# Fitting a helical minibinder to BlaI

A lone tryptophan sits at the end of a helix in BlaI, a transcriptional regulator from Actinomycetota. Together with nearby strands and proline-bearing loops, it forms the site that a 90-residue minibinder covers with two helices.

Target sequence: MRRMNGLGDLERAVMDTLWASPTPQTVRQVHEALSRDRSLAYTTVMTVLQRLAKKNLVTQIRDDRAHKYVPTHPREDLVASLMVDALSEADAPGSRHAALVSFVGRVGADEAEALRNALDELEAARGSSDTR

Starting binder sequence: SEEEEEIERKFERYISSFRLFVRNYREAKGNPKKRENFLSALRYMFRGMFKFLEENGLVERAIDYLKRNSKDPEAIRLFYELKREYKREQ

Binder helix 1 runs from the target's Pro22–Pro24 loop across Ile61 to Asp64. Helix 2 crosses target Thr59 and reaches the tryptophan, Trp19. All structures and binding effects described here are computed, and only experiments could confirm them. Each design adds binder mutations to the best design so far.

## The strand at Ile61 and the proline loop

The first design has valine in place of Leu20, histidine in place of Arg23 and asparagine in place of Phe38. On the target, the leucine touches Ile61 and Asp63, the arginine pairs with Asp64, and the phenylalanine covers Thr59 and Ile61. The design scores far below the start and yields no reliable binding geometry. Reduced nonpolar cover and a lost charge pair may both contribute.

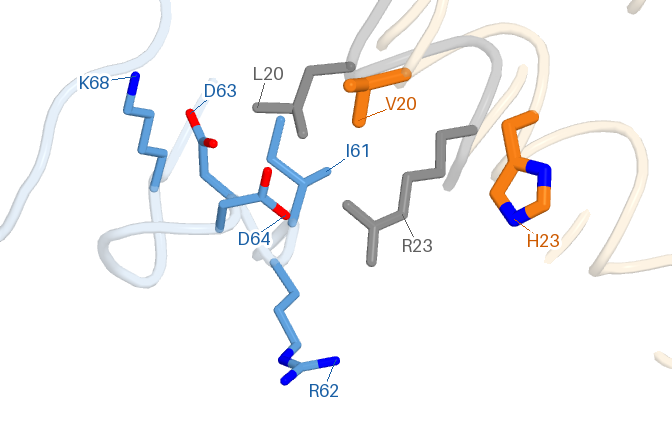
Valine in place of Leu20 and histidine in place of Arg23 near target Ile61, Asp63 and Asp64, with old side chains gray, new ones orange and target residues blue. These views use one predicted model apiece and draw its polar contacts as dashes; the text follows the consensus of the predictions, so the two can differ.

Next come lysine in place of Arg13, phenylalanine in place of Met45 and serine in place of Lys71. The arginine grazes target Thr23, the methionine grazes target Pro22 and Pro24, and Lys71 makes no lasting contact. This design scores above the start, and all three mutations are carried forward. Lys13 now rests on target Thr23, and Phe45 on Thr23 and Pro24. Aromatic rings pack well against proline, which may explain the gain, although no mutation is tested alone here.

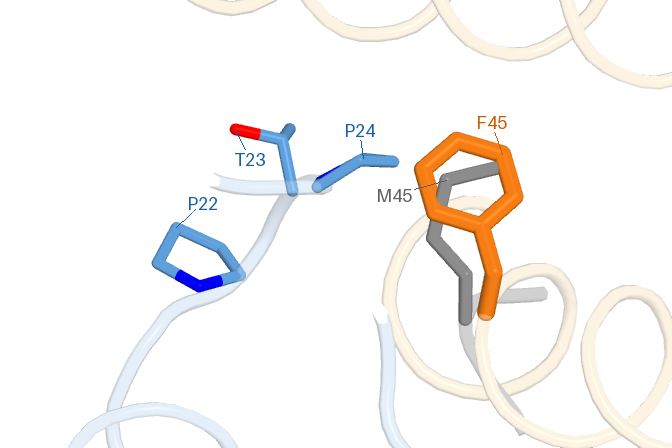
Phenylalanine in place of Met45 beside target Pro22, Thr23 and Pro24.

Phenylalanine in place of Leu20, alanine in place of Arg23 and isoleucine in place of Phe45 alter both patches. The old residues touch, respectively, target Ile61 and Asp63, Asp64 (only faintly here), and Thr23 and Pro24. The combination scores far below the best design so far. The binder cannot be placed with confidence, so the damage cannot be traced to one contact.

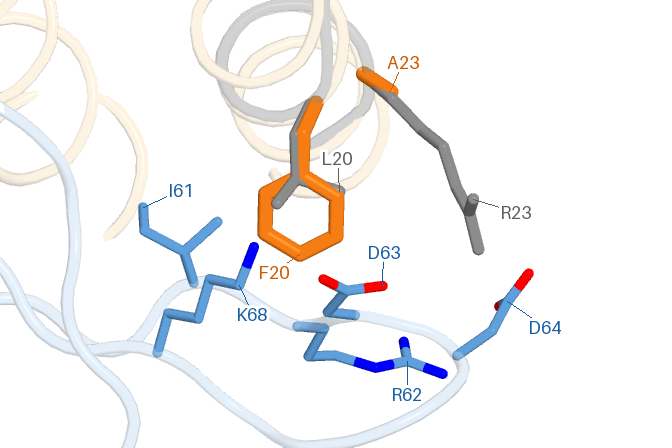
Phenylalanine in place of Leu20 and alanine in place of Arg23, overlaid on the earlier pose near target Ile61, Asp63 and Asp64.

Another design has tyrosine in place of Lys13, glutamine in place of Asn24 and methionine in place of Asn37. Lys13 touches target Thr23, Asn24 lies against target Ile61 and Arg62 and hydrogen-bonds to the latter's backbone, and Asn37 bonds to target Asn56. The set is predicted to be very harmful. Tyrosine adds contacts with target Pro24 and Lys68, glutamine adds a bond to the target's Gln60 backbone, and methionine touches Asn56 without bonding. The binder shifts, however, and its Tyr14, Phe21 and Phase-two helix residue Phe45 each lose a proline-loop contact, which may outweigh the additions.

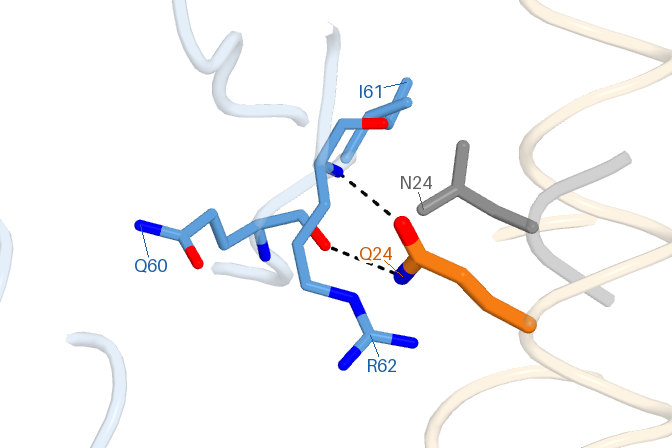
Glutamine in place of Asn24 beside target Gln60, Ile61 and Arg62.

Glutamate in place of Ser16 changes a helix 1 residue with no stable target contact. The design scores level with the best so far and, like any tie, is not retained. The glutamate finds no partner either.

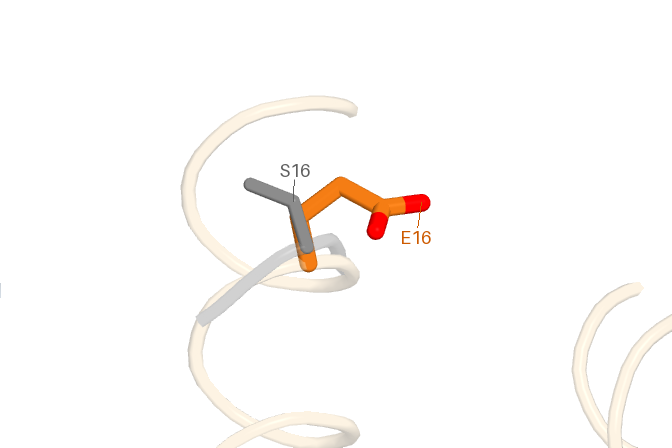
Glutamate in place of Ser16, with no target residue near enough to draw.

Threonine in place of Asn24 alters the residue that touches target Ile61 and bonds to the Arg62 backbone. The mutation is predicted to be harmful. Only the Ile61 contact survives, suggesting that the hold on Arg62 matters.

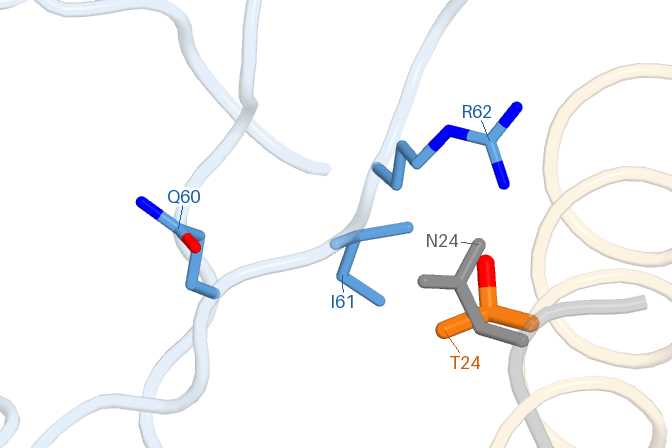
Threonine in place of Asn24 beside target Gln60, Ile61 and Arg62.

Phenylalanine in place of Tyr14 removes the hydroxyl from a ring lying on target Pro22 and Thr23. This is predicted to be harmless. Both contacts persist, so the hydroxyl appears dispensable.

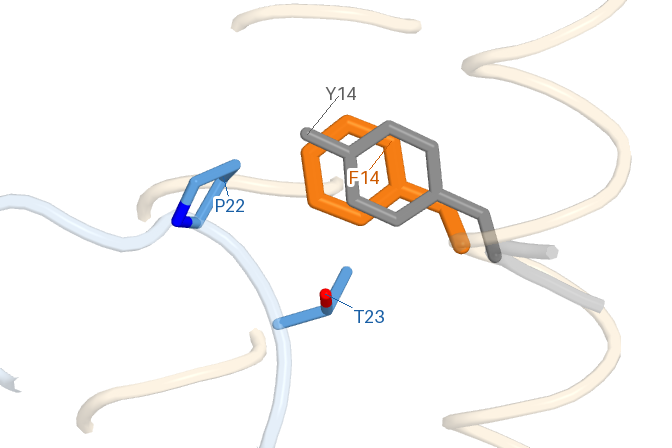
Phenylalanine in place of Tyr14 beside target Pro22 and Thr23.

## Helix 2, from target Thr59 to Glu76

Methionine in place of Ala41 lengthens a small side chain that sits on target Thr59. The design scores far below the best so far. Methionine also reaches target Thr72, but binder Tyr44 loses its packing and backbone hydrogen bond with target Trp19, and binder Asn37 loses its bond to target Asn56. The extra bulk probably disturbs the seating of helix 2.

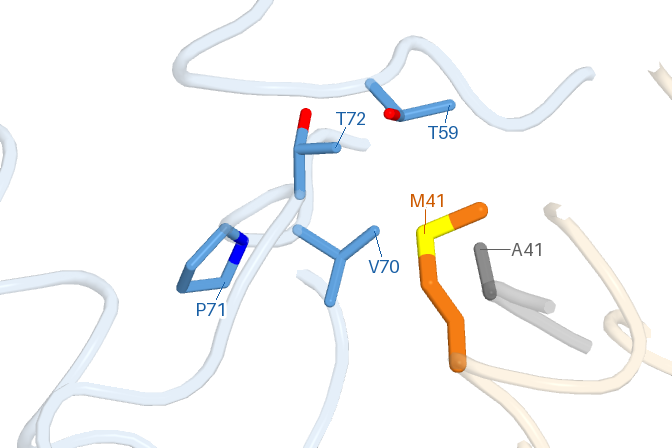
Methionine in place of Ala41 among target Thr59, Val70, Pro71 and Thr72.

Leucine in place of Phe38 trims the residue covering target Thr59 and Ile61. It is predicted to be helpful and joins the best design so far. Leucine keeps only the Thr59 contact, and binder Lys34 comes near the similarly charged target Arg62. These contacts do not explain the gain, though a smaller nonpolar group may fit more easily.

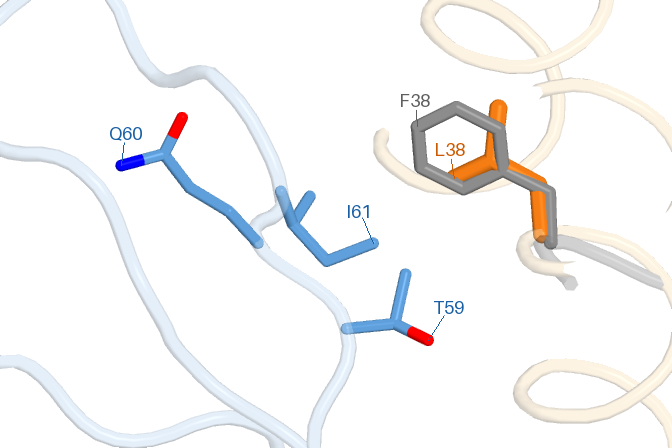
Leucine in place of Phe38 beside target Thr59, Gln60 and Ile61.

Threonine in place of Arg47 replaces the salt-bridge partner of target Glu76. The design scores about level with the best so far. Threonine makes no lasting contact, so the bridge seems to add little, as is common for charge pairs exposed to water.

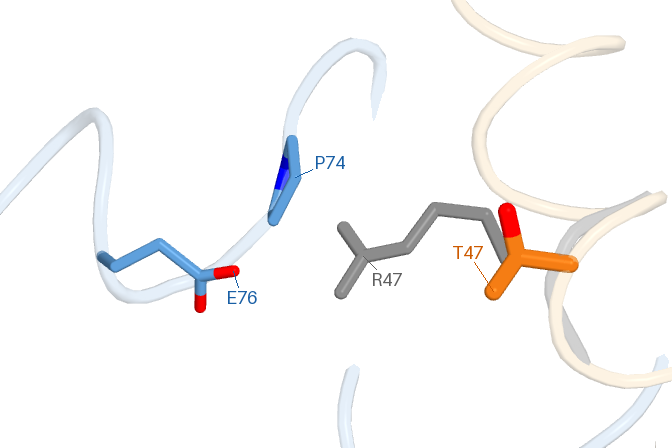
Threonine in place of Arg47 near target Pro74 and Glu76.

## Around the target's Arg62–Asp64 loop

The next design combines isoleucine in place of Phe21, threonine in place of Asn24 and alanine in place of Glu54. Phe21 touches target Pro24, Ile61 and Val70, Asn24 holds target Ile61 and Arg62, and Glu54 has no steady partner. Together they are predicted to be harmless. Isoleucine gives up Val70, while binder Asn37 gains packing against target Asn56. This time threonine keeps the bond to the Arg62 backbone, which may be why it is tolerated.

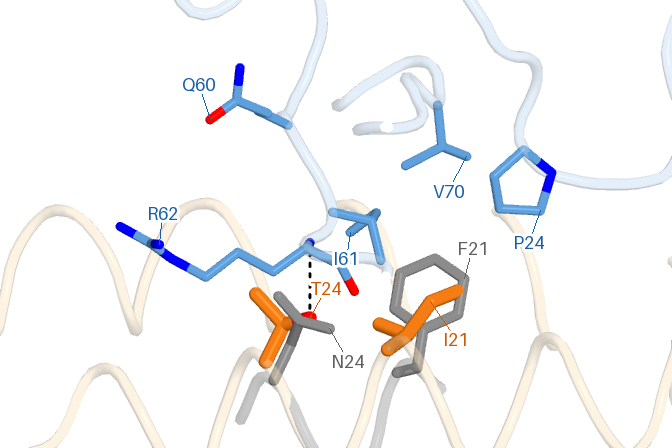
Isoleucine in place of Phe21 and threonine in place of Asn24 near target Pro24, Ile61, Arg62 and Val70.

Threonine in place of Asn24 returns with aspartate in place of Leu20 and lysine in place of Arg23. The old residues engage, respectively, target Ile61 and Arg62, Ile61 and Asp63, and Asp64. This design scores below the best so far. The backbone bond and salt bridge survive, but aspartate loses the leucine's packing and brings negative charge close to Asp63. It is the likeliest culprit, though not isolated.

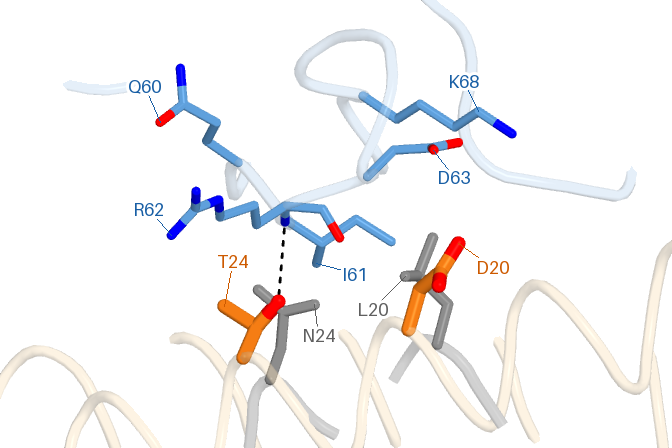
Threonine in place of Asn24 and aspartate in place of Leu20 near target Ile61, Arg62 and Asp63.

Glutamate in place of Lys34 reverses a positive charge lying near target Arg62. The mutation is predicted to be neutral. A salt bridge replaces the like-charge pairing, perhaps too exposed or mobile to matter.

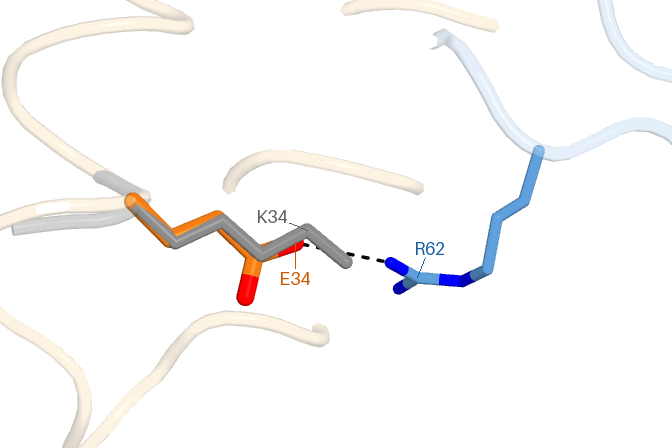
Glutamate in place of Lys34 beside target Arg62.

## The target's Val70–Pro74 segment

Isoleucine in place of Ala41 puts a branched side chain where a methyl group meets target Thr59. It is predicted to be harmful. Isoleucine adds target Val70 and Thr72, and neighboring binder residues gain contacts too. However, binder Tyr44 exchanges its backbone bond to target Trp19 for one to Pro71, and binder Tyr14 leaves target Thr23. As with methionine, bulk here seems to displace useful interactions.

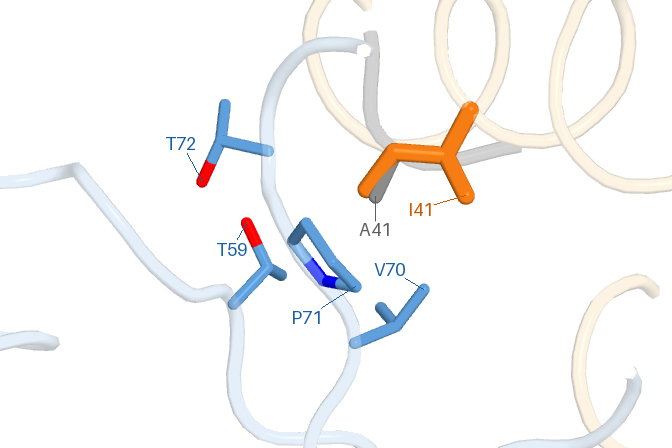
Isoleucine in place of Ala41 among target Thr59, Val70, Pro71 and Thr72.

Glutamine in place of Ser40 extends a residue that only brushes target Thr72 and His73. The design scores on a par with the best so far. Glutamine settles against His73, a contact apparently worth little.

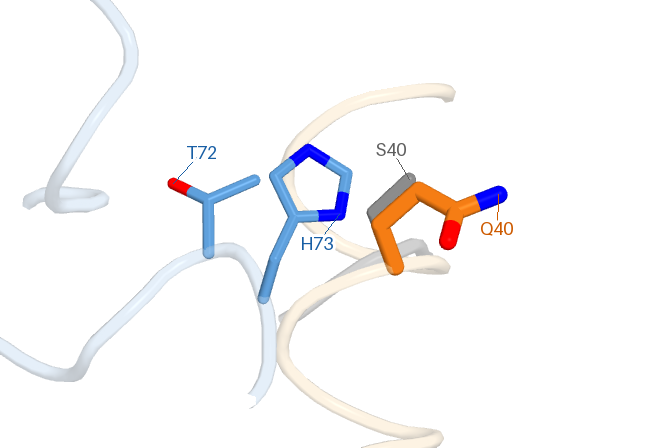
Glutamine in place of Ser40 beside target Thr72 and His73.

Another design brings glutamate in place of Leu38, phenylalanine in place of Ser40 and threonine in place of Tyr44. Leu38 rests on target Thr59, and Ser40 skims target Thr72 and His73. Tyr44 bonds to the target's Trp19 backbone and touches Trp19, Val70, Pro71 and Pro74. The result scores below the best design so far. The binder sits differently, with glutamate unpartnered, phenylalanine along target Pro71–Pro74, and threonine on target Thr23 and Val70. Losing the tyrosine's network is a plausible cause, but the other mutations may share responsibility.

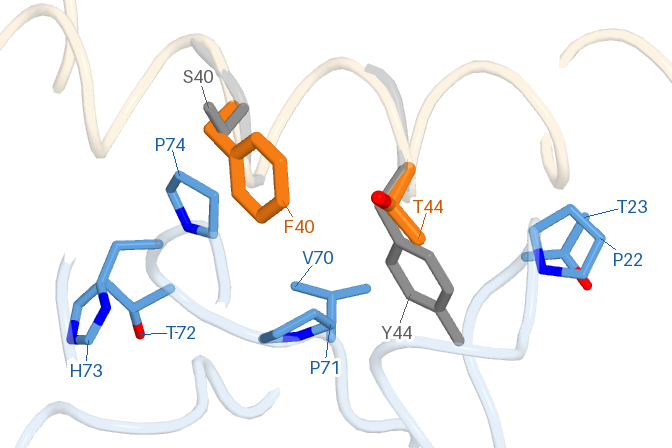
Threonine in place of Tyr44 and phenylalanine in place of Ser40 near target Thr23 and Val70–Pro74, with the old binder overlaid on the new pose.

## Helix 1 at target Pro22 and Thr23

Leucine in place of Lys13, glutamine in place of Tyr14 and leucine in place of Ser40 come together. Lys13 touches target Thr23, Tyr14 covers target Pro22 and Thr23, and Ser40 lightly meets target Thr72 and His73. The set is predicted to be harmless. Leu13 only grazes Thr23, but glutamine bonds to the Pro22 backbone and Leu40 rests on Thr72, possibly offsetting the lost packing.

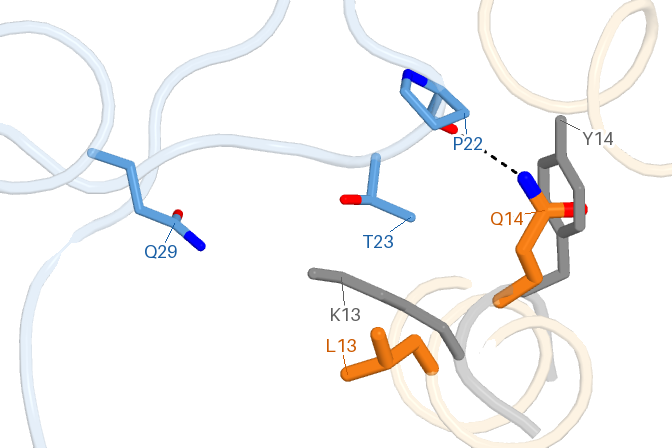
Glutamine in place of Tyr14 and leucine in place of Lys13 near target Pro22, Thr23 and Gln29.

Arginine in place of Lys13 restores the starting residue at a contact with target Thr23. The design scores about the same as the best so far. Arginine makes the same contact, which suggests that the earlier three-mutation gain owes little to lysine. Phe45 is the likelier source, since binder Ser71 has no steady target contact.

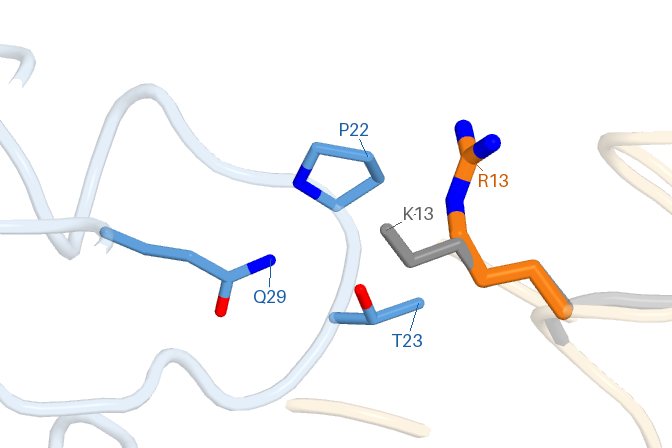
Arginine in place of Lys13 near target Pro22, Thr23 and Gln29.

## The whole interface

The best design overall has lysine in place of Arg13, leucine in place of Phe38, phenylalanine in place of Met45 and serine in place of Lys71. It scores far above the start, and its interface is predicted with confidence.

Final binder sequence: SEEEEEIERKFEKYISSFRLFVRNYREAKGNPKKRENLLSALRYFFRGMFKFLEENGLVERAIDYLKRNSSDPEAIRLFYELKREYKREQ

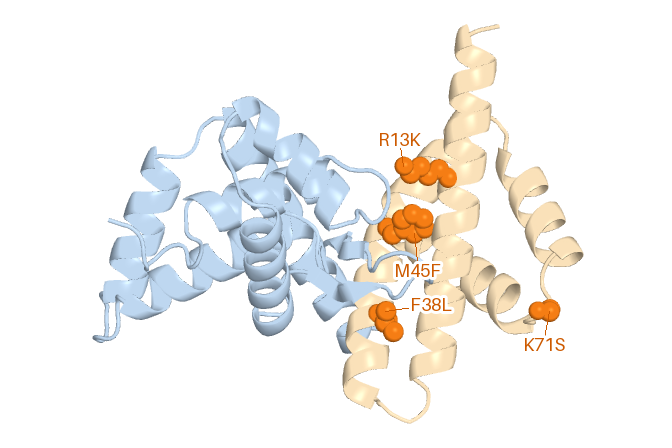
The final complex, with the target pale blue, the binder pale orange and side chains that differ from the start as orange spheres.

On binder helix 1, the predictions favor nonpolar side chains over target Ile61, namely Leu20 and Phe21, with isoleucine tolerated at 21 in one combination. They also favor a polar residue such as Asn24 that bonds to the target's Arg62 backbone. On helix 2, they favor leucine at 38 and a small alanine at 41 against target Thr59. Evidence from combined mutations supports Tyr44 reaching target Trp19 and Phe45 lying on target Thr23 and Pro24.

Binder positions 13, 14, 16, 34, 40 and 47 appear tolerant, and salt bridges from 34 or 47 bring little predicted benefit. The predictions argue against bulk at 41, loss of the backbone bond at 24 and, less certainly, negative charge at 20. They also disfavor new contacts that come at the cost of the binder's hold on the target's tryptophan and proline loop.